The target was an N-acetyltransferase domain-containing protein from Bacillales.

Target sequence: MIIEINNKNKSEAEQILEIQIPSYKVEAELIQFDRIPRLFDTIQDLQECDETFYGYYVEGNLAGFISYMSMDESINICRMVVHPDHFNKGIASALLNHVLTTQKHAKSFIVQTGTANQPAVNLYEKHGFIEHKQDEIAEGIFLTQLIKYSN

Starting minibinder sequence: MSGIVLERLRAILEAMDRGDEEAVSRNVMLLEWGFAFAARVMRKAASSEELRELFRRLVENFRGSEAELRRAFRKFLREARRVLREQERRRAEQ

Structure prediction before any mutation:
Amino acid sequence: MIIEINNKNKSEAEQILEIQIPSYKVEAELIQFDRIPRLFDTIQDLQECDETFYGYYVEGNLAGFISYMSMDESINICRMVVHPDHFNKGIASALLNHVLTTQKHAKSFIVQTGTANQPAVNLYEKHGFIEHKQDEIAEGIFLTQLIKYSN
Amino acid sequence: MSGIVLERLRAILEAMDRGDEEAVSRNVMLLEWGFAFAARVMRKAASSEELRELFRRLVENFRGSEAELRRAFRKFLREARRVLREQERRRAEQ
């Protein structure tokens, strides 16, 4: 079940952080970069951010979430998080589809992920995202930006 | 992560001062991973004397923890986004 998360609520922000940390640790290992900023978020950071959050719940427990923000009639997918215990169950795809269908009025959808995070790149490409560019953000560490244009 | 937020914000400010848009983007991405709009907001802010000066004052005068500095930067991003959106709206209306 996909439900909007009220990240302003302390308890819901705690649930976000509980799954965000382990998920980004997996990405950090995949791309060999231990300074992913999301690893250092606090409850206050989550409560104060402007992103819109949708959570995927399994038996009342948050198993994954997606967040996004709009600018210039485009949607930036800011976070895609699945708890490692829930990998390979279609949760990320369901969350992505939720945003793509509910926000299909947007001109485009933009996302960035570590270039070496091949599972994430493959996920976005399967949903019609196309690699737009790569940026070296530290020695040997690259981000890939992918864009999906609305029809 | 002692000192890394301040170091990155200083790098952003220096890149803005020399007009290096790629360096602005790279350092913003290190702070706001996966938030492509943050880099875009900062590149647009580089062309605004008001926003550059506000950012400079944030970087040069901040006293507090790294966590507090990151929150202040996020607050700056929100205000910059609001200011830039209003400027674009006014230009569209002529």

All structures and outcomes here came from computational prediction, and none was measured in an experiment.

The first design, M29N, scored above the starting binder. In the binder's second helix, methionine had lain against target D135, I137 and L143, whereas asparagine kept only D135. A small polar side chain may suit that acidic neighbour better, although the binder also shifted and its R40 gained a hydrogen bond to target S74. This design became the running best.

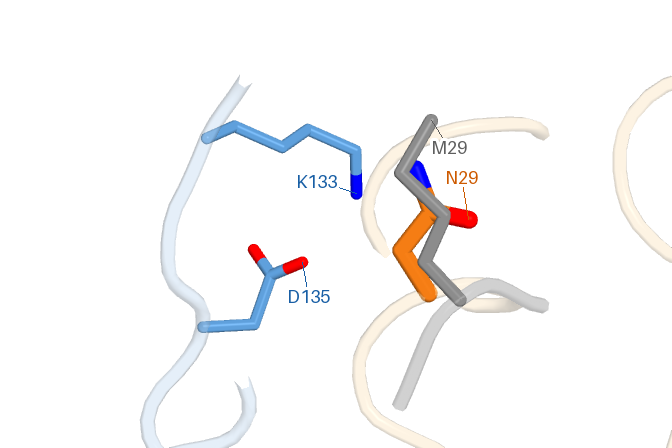
M29N near target K133 and D135, with the old binder laid onto the new pose, the old side chain in gray, the new one in orange and target residues in blue. Here and below, any dashes link polar atoms that lie close in one sampled model; the text follows the consensus of the predictions, so the two can differ.

V41R was predicted to weaken binding. In the third helix, arginine preserved valine's contact with target M71 and added a salt bridge to target D72. However, the pose moved, and binder A36 and F37 both lost target M69. The new charge pair probably did not repay the disturbed packing, and valine stayed.

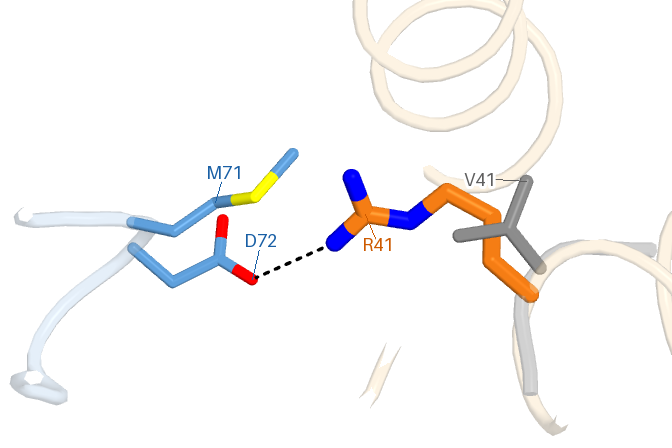
V41R with target M71 and D72, the old binder laid onto the new pose.

W33Y scored level with the running best. This tryptophan, in the loop after the second helix, had nestled among target I31, F33, I36, I137 and L143. Tyrosine lay against target I36, P37 and L143 and hydrogen-bonded to target E27. The polar contact may have offset the lost hydrophobic surface. The edit was not kept.

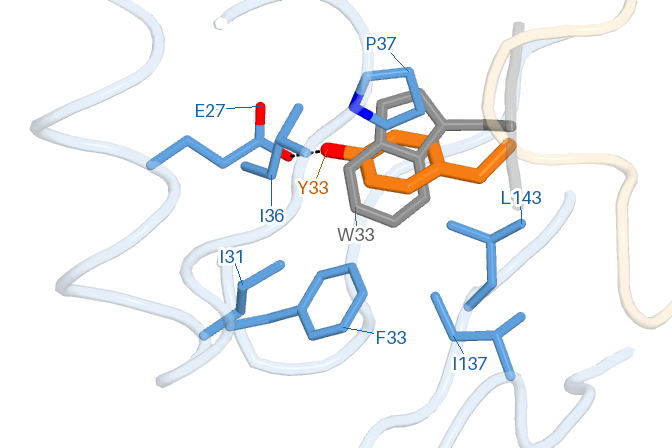
W33Y among target E27, I31, F33, I36, P37, I137 and L143.

L30Y made the binder more likely to bind, by the model. Leucine, in the second helix, had only grazed target E136 and I137. Tyrosine reached target F33, P37 and I137 and formed a hydrogen bond to the backbone of target R35, so a larger ring appeared to fill an underused hydrophobic patch. Binder R8 and R70 also gained hydrogen bonds to the target backbone. The edit was carried forward.

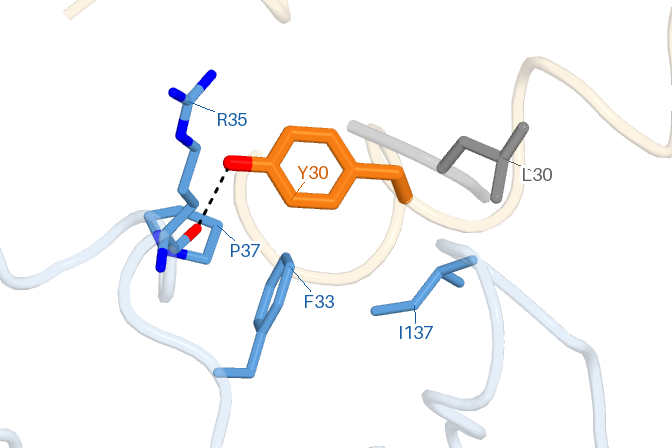
L30Y with target F33, R35, P37 and I137, the old binder laid onto the new pose.

The calculation disfavored A36I. Alanine, at the start of the third helix, had rested on target M69 and N76. Isoleucine bonded to N76 through its backbone and extended to target I110, V111, Q112 and Q145, but binder N29 lost target D135 and binder Y30 lost its hydrogen bond. The branched side chain may have gained its contacts at the second helix's expense, and alanine was retained.

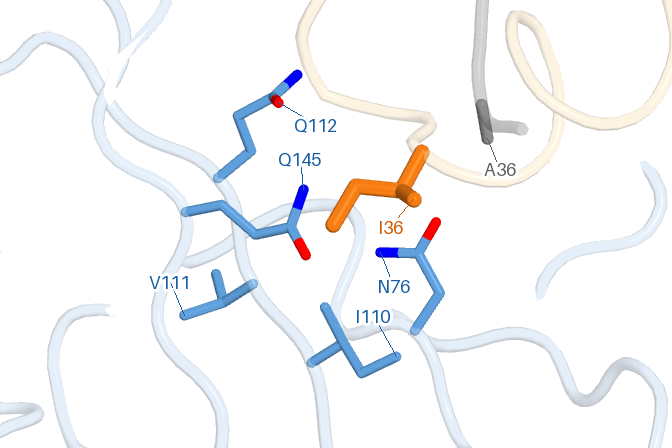
A36I with target N76, I110, V111, Q112 and Q145, the old binder laid onto the new pose.

N29R/R70N/R74Q scored far below the running best and was discarded. Arginine at 29 still touched target D135 but lacked asparagine's hydrogen bond. In the fifth helix, binder R70 had contacted target F40 and paired with target D45, while binder R74 had paired with target D45 and E48. Neither neutral replacement held a steady contact, and the pose shifted. Losing positive charge opposite this acidic surface was a plausible cause, although the edits were not tested separately.

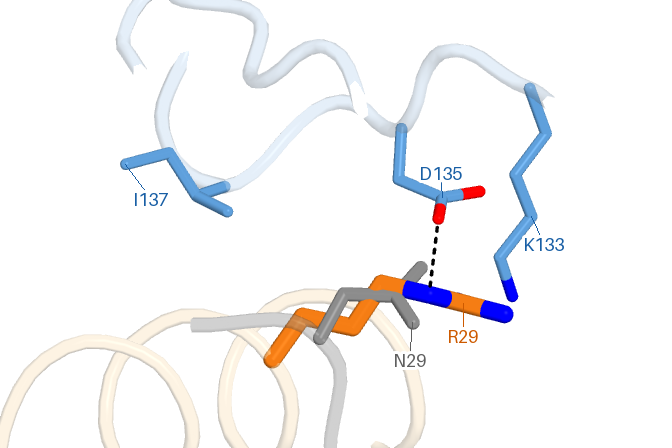
N29R near target K133, D135 and I137.

With Y30R, the model judged binding less likely. Arginine retained target I137 but gave up tyrosine's packing on target F33 and P37 and its hydrogen bond to target R35. The binder also moved. A flexible, charged side chain seemed a poor substitute for a ring on this hydrophobic patch, and tyrosine remained.

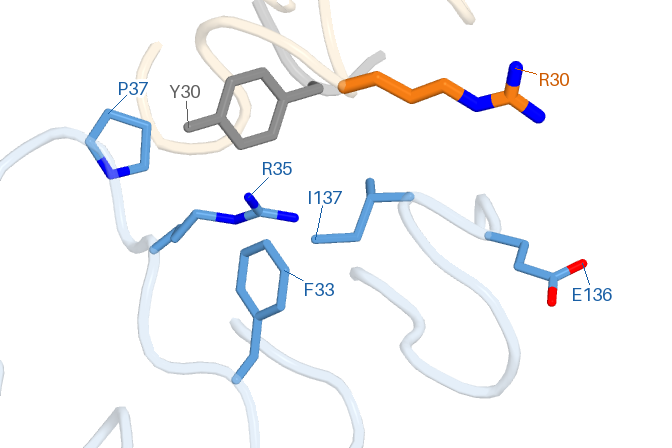
Y30R near target F33, R35, P37, E136 and I137.

R81K left the prediction essentially unchanged. Lysine, in the fifth helix, kept the contact with target M71 but lost arginine's salt bridge to target D50, and binder R74 lost its pairing with target E48. Those particular bridges therefore appeared dispensable. The running best kept its arginine.

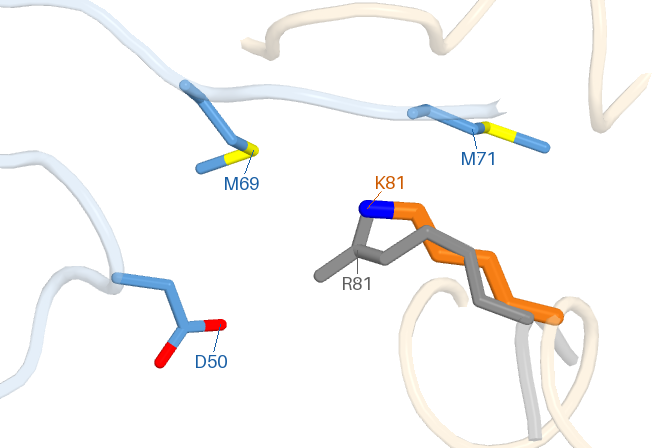
R81K near target D50, M69 and M71.

S2R scored about the same as the running best and was not adopted. Serine, near the binder's N terminus, had hydrogen-bonded to target R35, whereas arginine found no lasting partner. The pose shifted, with binder R26 gaining packing and binder Y30 losing some, changes that may have balanced out.

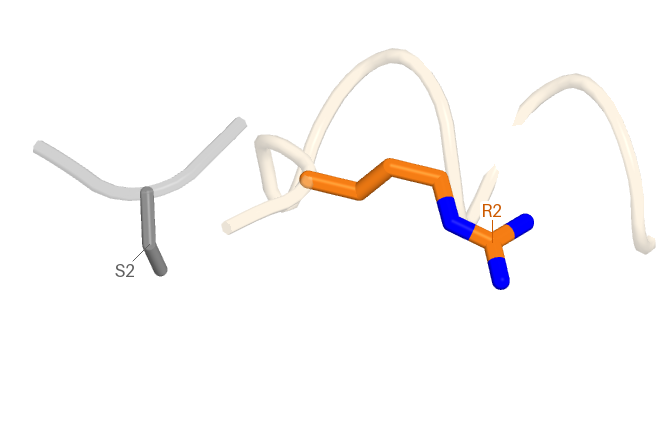
S2R, with the old binder laid onto the new pose and no target residue close enough to be drawn.

L31M/F35N/A67F was predicted to strengthen binding and became the running best. Neither binder L31 nor F35 had held a steady contact, and their replacements made only glancing ones, M31 with target P37 and N35 with target R38, M69 and N76. The clearest change was in the fifth helix, where alanine had scarcely reached target D45 and phenylalanine now lay against target F40 and T42. Binder N29 also gained a hydrogen bond to target Q112, while binder Y30 gained target A138 but lost target P37 and its bond to R35. The new aromatic packing was an attractive explanation, but no design isolated it.

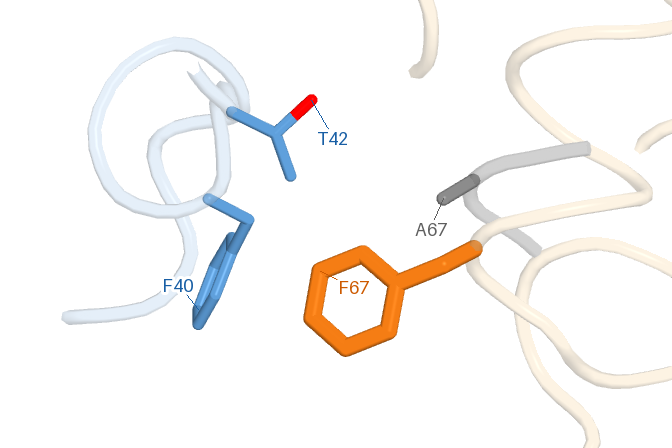
A67F with target F40 and T42.

R8H scored below the running best. Arginine had reached from the first helix to hydrogen-bond with the backbone of target I137. Histidine made no steady contact, probably because it was too short, and binder R26 lost its packing on target D135. Arginine was retained.

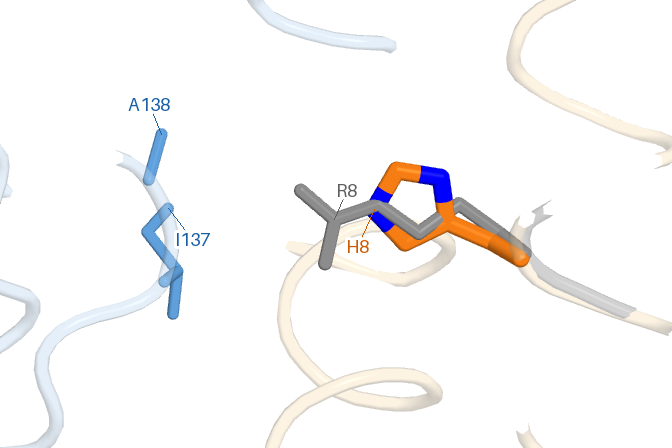
R8H near target I137 and A138.

The calculation strongly disfavored N35D/F37D/R40Q, and it was dropped. Binder F37, in the third helix, had covered target M69, S70, M71, S74, I75 and N76, of which aspartate kept only M69 and N76. Binder D35 gained a salt bridge to target R38 but sat near the like charge of target E51. Binder Q40 replaced arginine's salt bridge to target D72 with hydrogen bonds to D72 and N76. The backbone hydrogen bonds from binder residues 33, 34, 36 and 37 to target Q112 and N76 also disappeared. Exchanging a well-packed ring for a charge may have unseated this segment, though the other edits could have contributed.

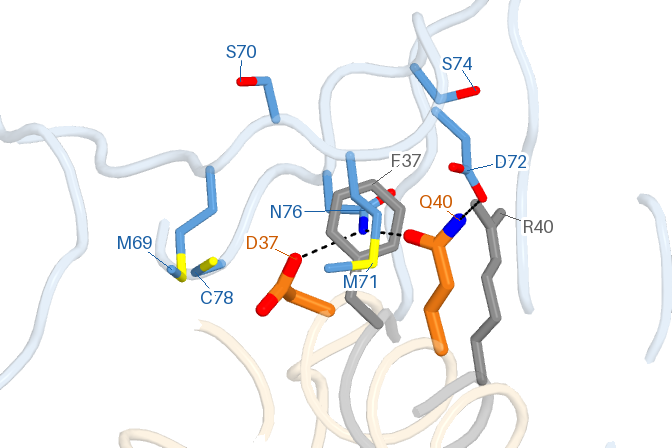
F37D and R40Q with target M69, S70, M71, D72, S74, N76 and C78.

F37L/R40T/A92R was less likely to bind, by the model. Leucine kept target M69, M71 and N76, including the backbone hydrogen bond, but did not reach target S70, S74 or I75. Threonine at 40 lost arginine's contacts with target M71 and D72, and position 92, near the end of the fifth helix, had no steady contact before or after. Either the smaller hydrophobic side chain or the missing salt bridge could have been responsible. None of the edits was kept.

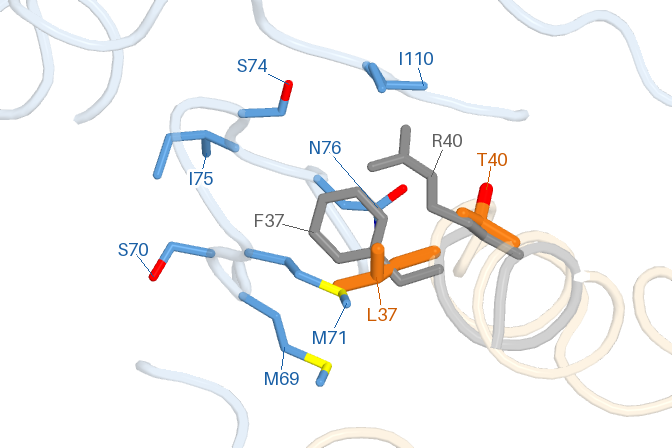
F37L and R40T near target M69, S70, M71, S74, I75, N76 and I110.

W33M/R71K/R78N was predicted to weaken binding greatly. Methionine still lay in the hydrophobic pocket but lost target I31 and F33 and the backbone hydrogen bond to target Q112. In the fifth helix, binder R71 had touched target Q44 and paired with target E48, while binder R78 had engaged target E48 and D50. Neither replacement held on, even though lysine preserved the charge, and the pose shifted. With separate regions altered together, the loss could not be assigned to one edit, and the running best stood.

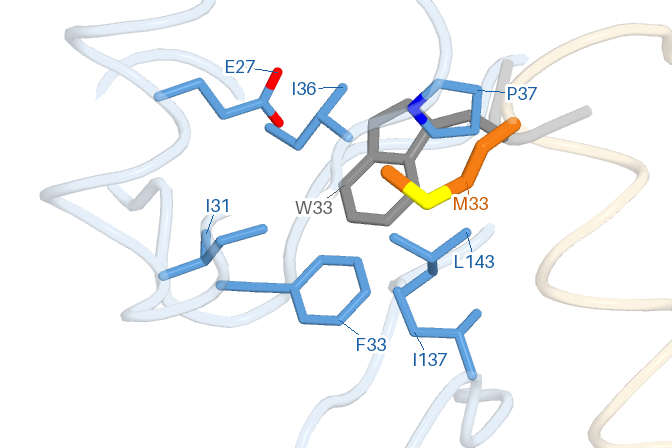
W33M among target E27, I31, F33, I36, P37, I137 and L143.

R40T alone scored on a par with the running best and was not adopted. Threonine touched target M71, as arginine had, but made no salt bridge to target D72. That bridge thus seemed to matter little, which pointed to F37L as the likelier cause of the decline in F37L/R40T/A92R.

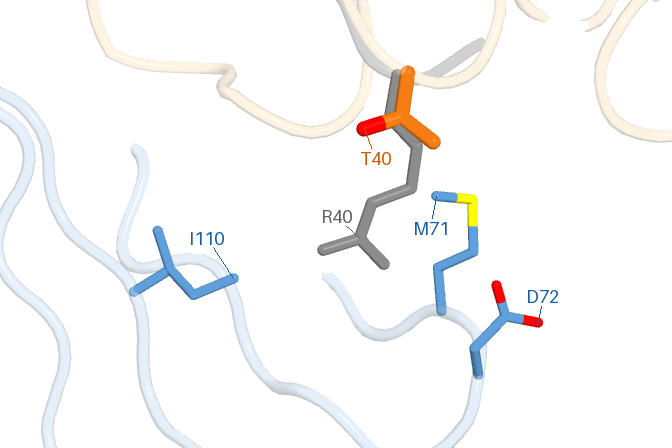
R40T near target M71, D72 and I110.

M31L/W33Y/F37N was disfavored by the calculation and set aside. Leucine at 31 brushed target P37 much as methionine had. Tyrosine at 33 packed broadly in its pocket and hydrogen-bonded to target E27 and the backbone of target G114. Asparagine at 37 bonded to target M69 and N76 but lost phenylalanine's packing on target S70, M71, S74 and I75. Because W33Y had been neutral in an earlier background, the loss of the ring at 37 was the leading suspect.

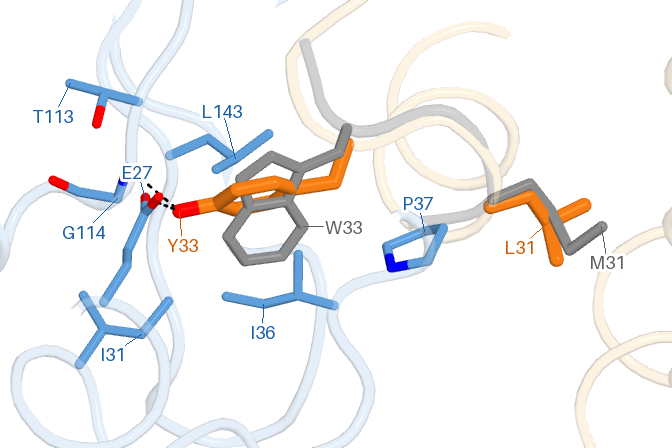
W33Y and M31L with target E27, I31, I36, P37, T113, G114 and L143.

Y30F/E32H/R74S fell far below the running best and was not kept. Phenylalanine preserved tyrosine's packing on target F33, I137 and A138, and histidine at 32 lost only a marginal contact with target R38. Serine at 74, however, lost arginine's salt bridges to target D41 and D45, and binder F37 lost its backbone hydrogen bond to target N76. Together with N29R/R70N/R74Q, this implicated R74, although it was never changed alone.

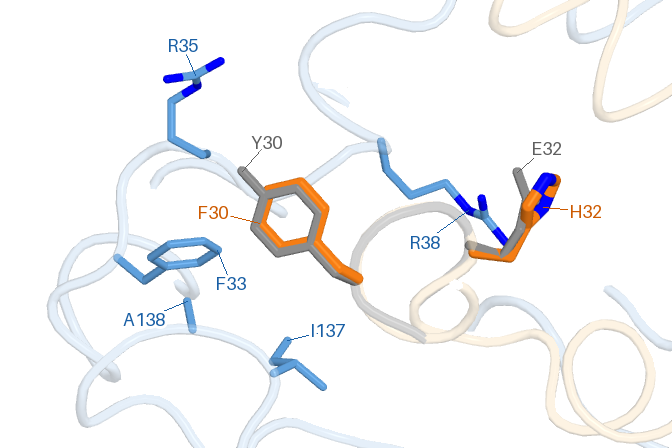
Y30F and E32H near target F33, R35, R38, I137 and A138.

The best design overall carried M29N/L30Y/L31M/F35N/A67F. It scored far above the starting binder, and its interface was predicted with confidence.

Final sequence: MSGIVLERLRAILEAMDRGDEEAVSRNVNYMEWGNAFAARVMRKAASSEELRELFRRLVENFRGSEFELRRAFRKFLREARRVLREQERRRAEQ

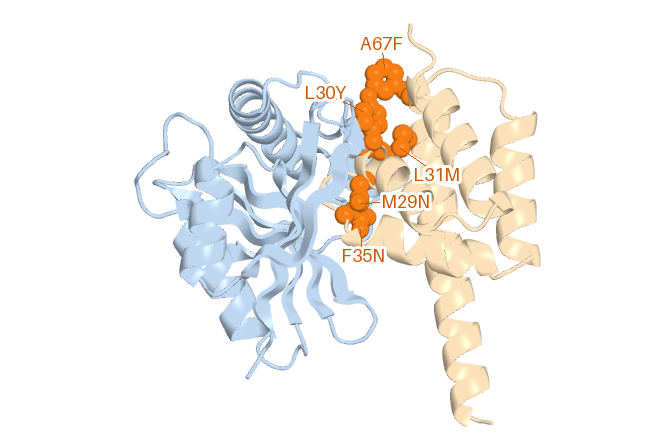
The final complex, with the target in pale blue, the binder in pale orange and the side chains that differ from the start as orange spheres.

For this target, the predictions favored aromatic side chains on its hydrophobic patches: tyrosine at binder position 30 against target F33 and I137, tryptophan or tyrosine at 33 near target I36 and L143, and phenylalanine at 37 across target M69, M71 and N76. Phenylalanine at 67, against target F40, belonged to a favored combination. Around these rings, the calculation preferred asparagine at 29 beside target D135, arginine at 8 reaching the backbone of target I137, and compact alanine and valine at 36 and 41, with the binder's backbone at 34, 36 and 37 hydrogen-bonded to target N76.

The predictions also favored keeping the fifth-helix arginines, especially R74 and possibly R71 and R78, opposite target D41, D45, E48 and D50, although this evidence came only from combined edits. Positions 2, 40 and 81 tolerated the single edits tried. The changes to avoid, by the model, were arginine at 30, histidine at 8, extra bulk at 36 or 41, and probably smaller or polar side chains at 37 and neutral ones at 74. An added salt bridge or wider contact was not favored where it came with the loss of neighbouring interactions.